Binder edits on a Paenibacillus response regulator transcription factor

A phenylalanine on a strand, ringed by other nonpolar side chains and a nearby tyrosine, gives this site its character: a greasy, aromatic patch with charged helices on either side. It belongs to a response regulator transcription factor from Paenibacillus, and the sequence used may be one domain of it. The binder is a minibinder built largely from two helices joined by a loop. Structures and binding outcomes alike are computed from models, and none has been measured.

Target sequence: MEKKLILVEGCPKWGERIRNQLECDRENWIVQCHINRLENFQECISNCSDCIDAAVVDVHEEGHFSGLELLRKIKEEFNCPIVVLSSHVDLEWMIEANQAGMNNFLGKSYLHELPSIIRHTMKCNPLWSNSSVQLLIENHSRLLYESRSKVLTHMEKEILRLVYKGYTLSRVQEELCIAERTVKNHINRILKKLQVNSSKEAAQLAHHKKMLHT

Starting binder, the first reference: MSERERLRAEIAFYDFLIEGVEDEIALLKRETPPDDEEAQRIIREFRELRMQYRMLRESPEMQLRAL

Backbone model:
Amino acid sequence: MEKKLILVEGCPKWGERIRNQLECDRENWIVQCHINRLENFQECISNCSDCIDAAVVDVHEEGHFSGLELLRKIKEEFNCPIVVLSSHVDLEWMIEANQAGMNNFLGKSYLHELPSIIRHTMKCNPLWSNSSVQLLIENHSRLLYESRSKVLTHMEKEILRLVYKGYTLSRVQEELCIAERTVKNHINRILKKLQVNSSKEAAQLAHHKKMLHT
Amino acid sequence: MSERERLRAEIAFYDFLIEGVEDEIALLKRETPPDDEEAQRIIREFRELRMQYRMLRESPEMQLRAL
């Protein structure tokens, strides 16, 4: 029998790869609705059958929808199992997505397992609903948060490189084309991360500790 | 056949989580100094988490091989 899918994917090449995986499967998958832009959402859902078996959502689609808002809308409209595709683990996002109605999650590097994941999701509870796995996922999310507190962002590194070269803060603003308030906010975050009291001290510390190379 | 598919799905789930842990360990090693004790603690905890995911992965892997 036919299995009807909603596909949310903004990248044409990924859309083709996903469809190829579904076409190679023994199940007769029909992508009844392909949402590739925010503008398409209402048109696509108005043309969809009420009988949708699952949705596949790539949450790293750039530009036009919050991935969480899109998940919520699809769940409300169709109340179907939702499998999320992602290029990397972002567990703060995954925890929020689970609360919004995501049923399962698959890394894009494992796309060849997509038909199996969809079938599993249609039959069973999500793998992380096991209490032991859920505790590990929560610990994973905590560690990701702590990791962010140790890693300088690209913009923070750029600011410190310029300060190390002797640029004044006004010249940093000009070079990076950002407002004075924005530079000060970045510096405050840098000072907190490095536990130092000045941007010059921060730049010297970061350079000495080799935190500014790419 | 359905059992094989279920086991492969479970393995893929754990492999994706392990990949995320390995990516983060690599990021911390690259982006923090070697003498940052807090960063090294976070790396150690990620390694423990990776081991726990690997342990969970063992059962479906063994079951799949038995089919």

The phenylalanine is the target's Phe105. In the starting model, binder Phe16 on helix 1 packs against it, together with the target's Ser86, His88, Val89, Gly107 and Tyr110. Elsewhere on helix 1, Glu5 pairs with the target's Arg26 and Arg119, and Arg8 with its Glu113. Helix 2 lies over the target's Leu136, His140, Leu143 and Leu144. Each candidate below carries several edits at once and is compared with the reference of the moment.

The first candidate combines E10Y, Y14R and L17K on helix 1 with A39D on helix 2. Glu10 packs on the target's Leu127, while Tyr14 only grazes its Val133, Leu17 its Ile137 and His140, and Ala39 its Lys150. The combination is predicted to be strongly damaging, and the reference stays. Tyr10 and Arg14 settle on nothing in the target, and binder Phe13 loses Leu127. A likely factor is the placing of charged side chains beside a nonpolar surface.

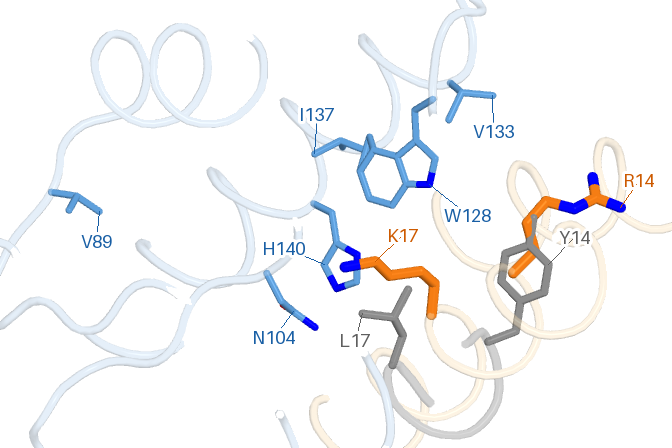
Close-up of L17K and Y14R near the target's Val133, Ile137 and His140, with the old side chains gray, the new ones orange and the target's residues blue. These views use one predicted model apiece and draw its polar contacts as dashes; the text goes by what most predictions agree on, which may be fewer bonds.

Next come E19L, midway along helix 1, and E31D at its far end. Glu19 lightly touches the target's Ser109 and Tyr110; Glu31 packs on its Val151 and forms a salt bridge with its Lys157. Predicted binding is weaker, so the reference is kept. Leu19 has no lasting contact, yet Asp31 keeps both of Glu31's. The contacts do not clearly explain the drop.

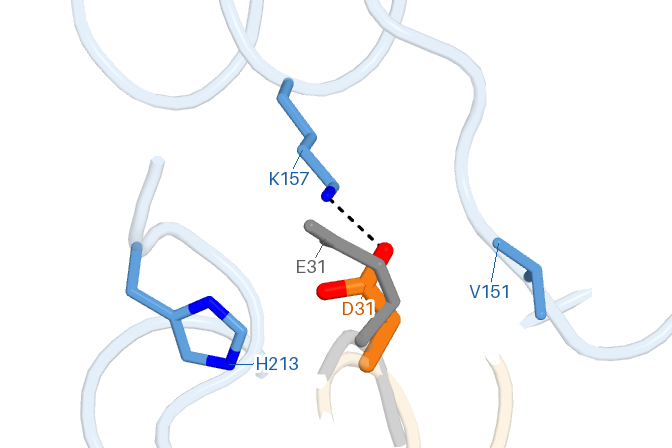
Close-up of E31D beside the target's Val151 and Lys157.

The following candidate pairs R6E, near the start of helix 1, with E24S, further along it. Arg6 only brushes the target's His120. Glu24 packs on the target's Leu144 and Ser147 and hydrogen-bonds to Ser147. This candidate comes out ahead in the prediction and becomes the reference. Glu6 now packs on His120, bonds to it through the binder's backbone, and forms a salt bridge with the target's Lys123. Ser24 keeps only a faint touch on Leu144. The gain may come from placing an acid near a basic lysine, though the edits were not tested apart.

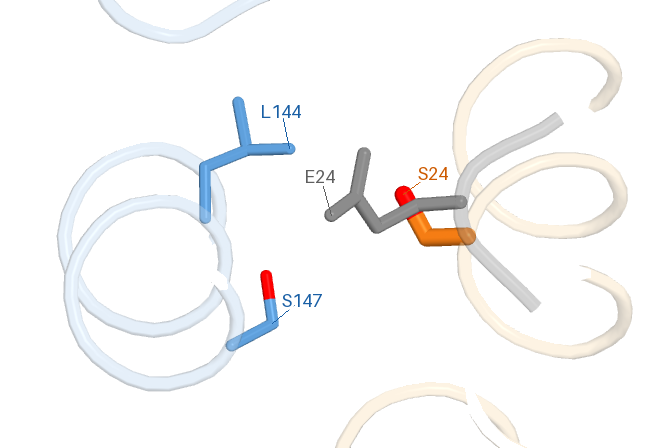
Close-up of E24S next to the target's Leu144 and Ser147.

R8E and E45K reverse a charge on each helix. Arg8 packs on the target's Glu113 and forms a salt bridge with it; Glu45, on helix 2, does the same kind of pairing with the target's Arg142 and packs on its Leu143. Predicted affinity falls, and the reference is unchanged. Glu8 loses its contact altogether, while Lys45 keeps only Leu143. Like charges now face each other at both places, which probably disfavors binding.

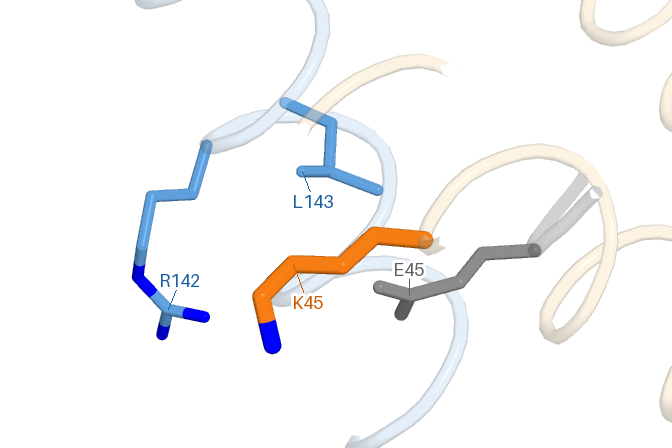
Close-up of E45K beside the target's Arg142 and Leu143.

L17A and E31L are tried together on helix 1. Leu17 packs on the target's Phe105, and Glu31 holds its contact with Val151 and its salt bridge with Lys157. Computed binding goes down sharply; nothing is carried forward. Ala17 merely touches the target's His140. Leu31 packs on Val151 and Lys193 but gives up the charge pair. Alanine's small side chain probably covers too little of the nonpolar patch, although the share of each edit is unknown.

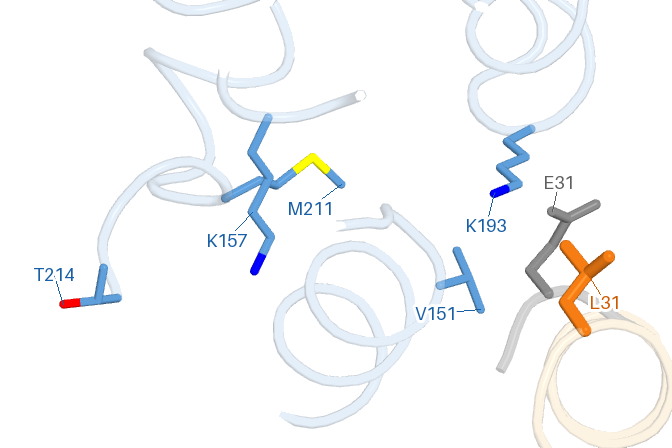
Close-up of E31L near the target's Val151, Lys157 and Lys193.

E10V on helix 1 is joined by L49F on helix 2. Glu10 packs on the target's Leu127, and Leu49 on its Leu136 and His140. The candidate comes out behind in the prediction, leaving the reference in place. Val10 barely reaches Leu127. Phe49 spreads further, adding the target's Asn139 and Leu143, but binder Glu45 loses its salt bridge with Arg142. That lost charge pair may outweigh the extra packing.

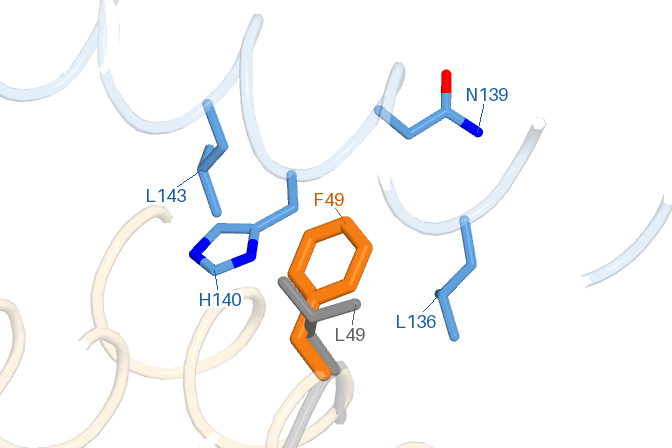
Close-up of L49F against the target's Leu136, Asn139, His140 and Leu143.

Another candidate carries R8Y, A9V and L28Y on helix 1, and E38Q at the start of helix 2. Arg8 has its salt bridge with the target's Glu113, Ala9 packs on Ile117, and Leu28 packs on Ser147. Glu38 packs on the target's Lys150 but sits close to the like-charged Glu146. Predicted binding is weaker, and the reference holds. Val9 adds Ser116, Tyr28 adds Lys150 and Val151, and Gln38 hydrogen-bonds to Lys150. Tyr8, however, only grazes Glu113. An uncharged tyrosine cannot replace arginine's salt bridge, a plausible part of the loss.

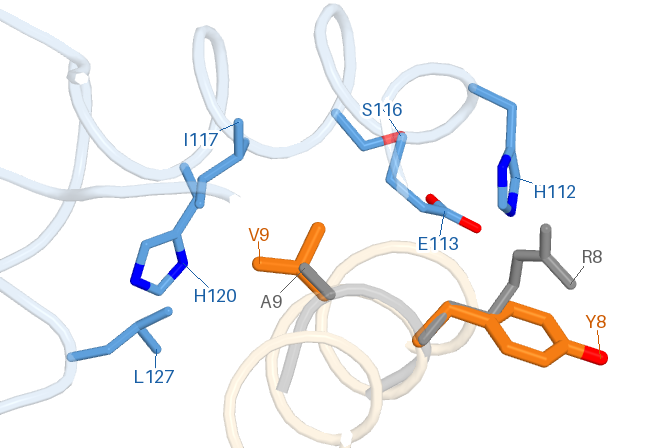
Close-up of A9V and R8Y around the target's Glu113, Ser116 and Ile117.

F13L and F16S both alter the aromatic face of helix 1. Phe13 packs on the target's Phe105, Leu127, Trp128 and Val133. Phe16 covers a broad patch that includes the target's His88, Val89, Trp93, Phe105 and Tyr110. The pair is predicted to be damaging, so neither edit is retained. Leu13 shifts to the target's Asn104, Ile117 and Leu127. Ser16 keeps Phe105, and its side chain hydrogen-bonds to the backbone of Gly107, but the rest is gone. A small polar serine likely suits this nonpolar patch poorly.

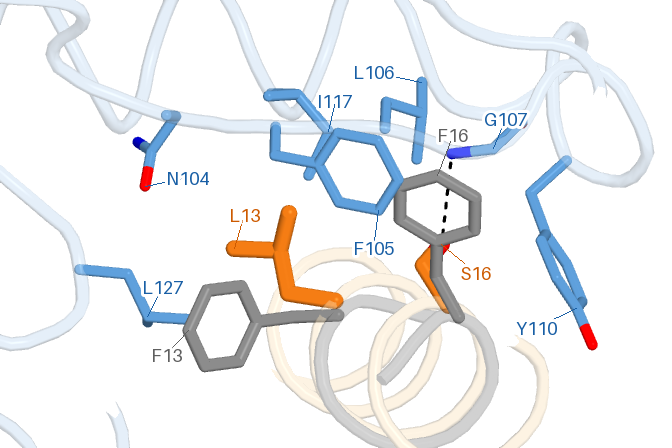
Close-up of F16S and F13L near the target's Phe105, Gly107, Tyr110 and Leu127.

A9Y on helix 1 is combined with D36E in the loop. Ala9 packs on the target's Ile117, and Asp36 forms a salt bridge with its Lys150. Predicted affinity falls; the reference remains. Tyr9 keeps Ile117, adds Leu127 and hydrogen-bonds to the target's Asn104. Glu36 carries the same charge as Asp36 but hardly meets Lys150, and binder Glu6 loses its salt bridge with Lys123. The weakened charge pairing may cost more than the tyrosine brings.

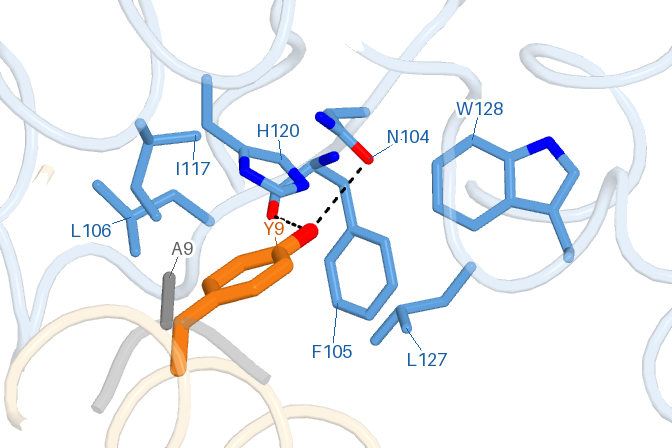
Close-up of A9Y beside the target's Asn104, Ile117 and Leu127.

L27Y and E31L sit near the end of helix 1. Leu27 packs on the target's Val151; Glu31 packs there too and pairs with Lys157. Computed binding goes down, and both edits are dropped. Tyr27 makes only light contact with Val151, Leu194 and Met211. Leu31 packs on Val151 and Lys193 without a salt bridge. Losing an acid next to a lysine is a reasonable partial explanation.

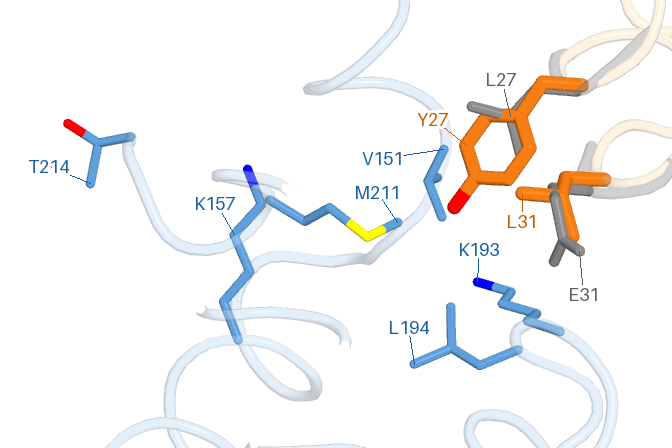
Close-up of E31L and L27Y near the target's Val151, Lys157 and Leu194.

Here A9V returns, this time with D15N, also on helix 1. Ala9 packs on the target's Ile117, and Asp15 on its Tyr110. Predicted binding is stronger, and this candidate becomes the reference. Val9 now reaches the target's Ser116 and His120 as well as Ile117, and Asn15 stays on Tyr110. Binder Glu5 gains a hydrogen bond to Ser116, while Glu6 loses its salt bridge with Lys123. Valine's larger nonpolar side chain may help by filling more space than alanine, but the contribution of D15N cannot be separated.

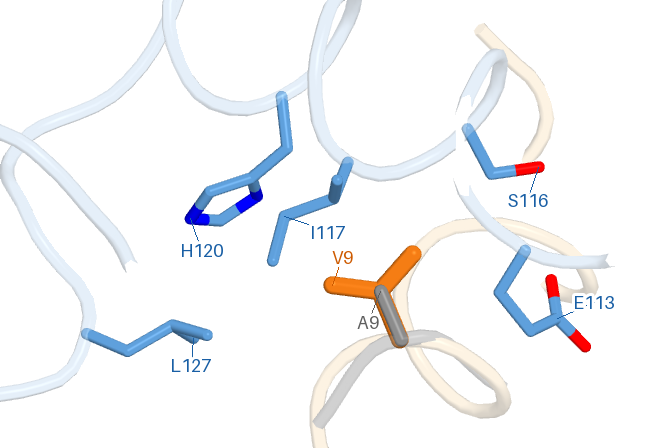
Close-up of A9V against the target's Ser116, Ile117 and His120.

The next set is R8K, V9L, N15D and G20A, all on helix 1. Arg8 pairs with the target's Glu113; Val9 packs on Ser116, Ile117 and His120; Asn15 packs on Tyr110; Gly20 lightly touches Val89 and His140. The set is predicted to be damaging, and the reference stands. Lys8 has no steady contact despite its positive charge, Leu9 keeps only Ile117, and Asp15 loses Tyr110. Ala20 does pack on Val89. The lost contacts fit the result, without showing which edit matters most.

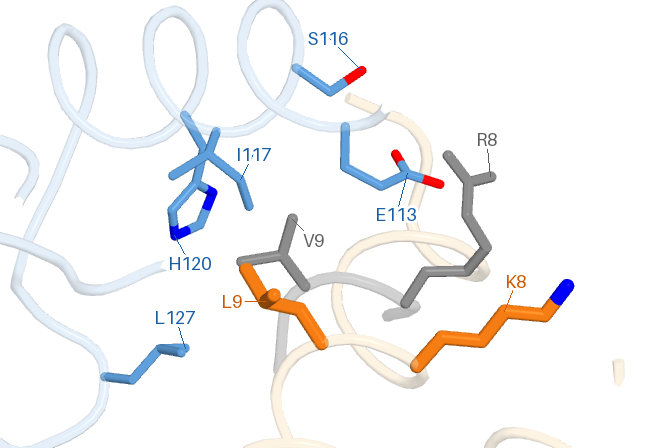
Close-up of V9L and R8K near the target's Glu113, Ser116, Ile117 and His120.

E6D and F13I on helix 1 are tested with E38D and E58D on helix 2. Glu6 now only grazes the target's Cys124. Phe13 packs on its Phe105, Leu127, Trp128 and Val133, Glu38 packs on Lys150 close to Glu146, and Glu58 touches nothing. The candidate is predicted to be advantageous and is carried forward. Asp6 packs on and hydrogen-bonds to the target's His120 and forms a salt bridge with Lys123. Ile13 keeps Phe105 and Leu127 and adds Ile117; Asp38 barely touches Lys150, and Asp58 remains free. The restored acid-to-lysine pairing may contribute.

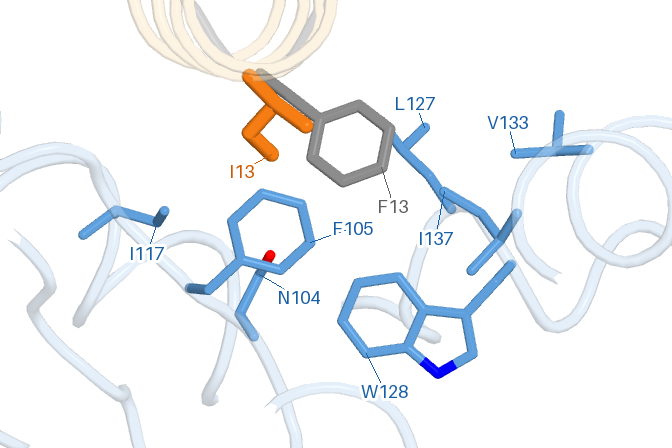
Close-up of F13I among the target's Phe105, Ile117, Leu127 and Trp128.

I13V, Y14F and F16L on helix 1 are joined by A39F on helix 2. Ile13 packs on the target's Phe105, Ile117 and Leu127, and Tyr14 on Leu127. Phe16 spans the patch from Ser86 to Gly107, while Ala39 only brushes Lys150. Predicted binding is far weaker, and the reference is kept. Val13 loses Ile117, Phe14 keeps Leu127, Leu16 holds only Val89, Phe105 and Gly107, and Phe39 finds no lasting partner. The smaller side chains at 13 and 16 probably cover less of the nonpolar patch.

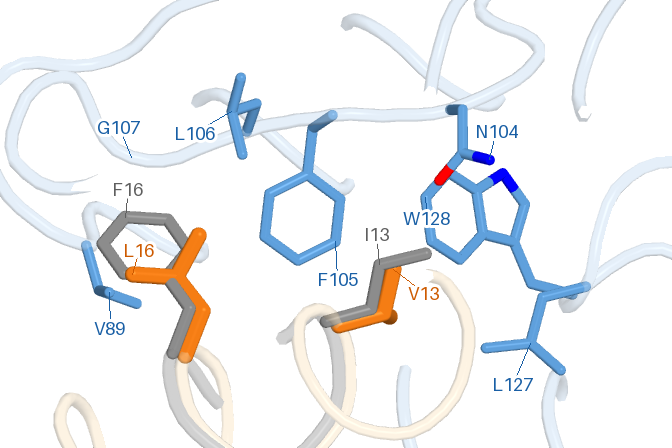
Close-up of F16L and I13V near the target's Val89, Phe105, Gly107 and Leu127.

V21Q on helix 1 accompanies F46L on helix 2. Val21 lightly touches the target's His140, and Phe46 packs on its Leu143 and Leu144. Computed binding drops by a large margin, so the reference does not change. Gln21 actually packs on His140, but Leu46 holds only Leu143. Leucine has less surface than phenylalanine and no aromatic ring, which may be why Leu144 is lost.

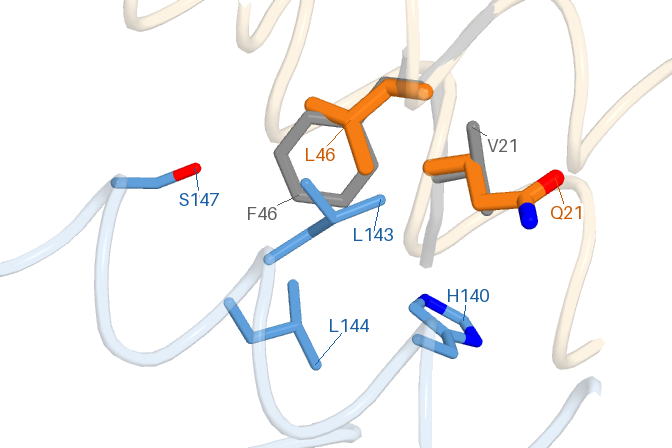
Close-up of F46L and V21Q beside the target's His140, Leu143 and Leu144.

E5I, near the start of helix 1, is paired with D36Y in the loop. Glu5 forms salt bridges with the target's Arg26 and Arg119, and packs on and hydrogen-bonds to its Ser116. Asp36 has its salt bridge with Lys150. The pair is predicted to be severely damaging, and neither edit is adopted. Ile5 keeps only the packing on Ser116, and Tyr36 packs on Lys150 without a charge pair. Replacing acids that face basic residues with uncharged side chains probably weakens the interface.

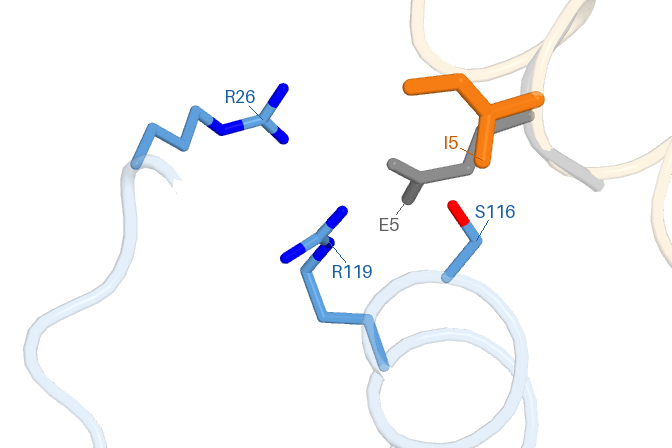
Close-up of E5I beside the target's Arg26, Ser116 and Arg119.

The best design overall is therefore the candidate that brought in E6D, F13I, E38D and E58D on top of the earlier gains. It is predicted to bind far better than the starting design, with a confidently modelled interface.

Final binder: MSEREDLRVEIAIYNFLIEGVEDSIALLKRETPPDDEDAQRIIREFRELRMQYRMLRDSPEMQLRAL

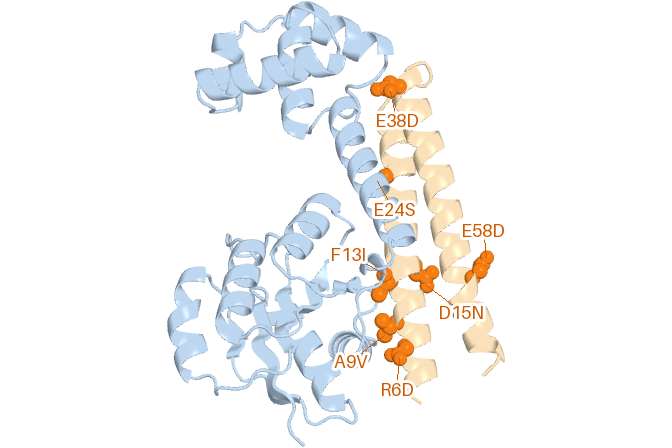
The whole final complex, with the target pale blue, the binder pale orange, and the side chains that differ from the start shown as orange spheres.

What this target wants, as far as the predictions show, is a nonpolar core with well-placed charges around it. Every candidate mixed edits, so these lessons describe patterns, not isolated effects. At the core, position 16 favors phenylalanine over serine or leucine, and position 17 favors leucine over lysine or alanine. Position 13 does best with isoleucine in the combinations tried; leucine and valine there belonged to weaker candidates. Valine at position 9 appears in the best design, though it also featured in a losing combination, and tyrosine and leucine fared worse in theirs. On helix 2, Phe46 and Leu49 are worth keeping over the target's leucines and His140.

Around that core, the predictions favor acids facing the target's basic residues: Glu5 toward Arg26 and Arg119, Asp6 toward Lys123, Glu31 toward Lys157, Asp36 toward Lys150 and Glu45 toward Arg142. Shape may matter as well as charge, since exchanging aspartate and glutamate at 31 or 36 accompanied losses. Position 8 calls for arginine opposite the target's Glu113; glutamate, tyrosine and even lysine lost that contact. The things to avoid are charged or small polar side chains against the Phe105 patch, reversed charges at the rim, and the assumption that more contact means better binding: several candidates gained packing and were still predicted to be weaker.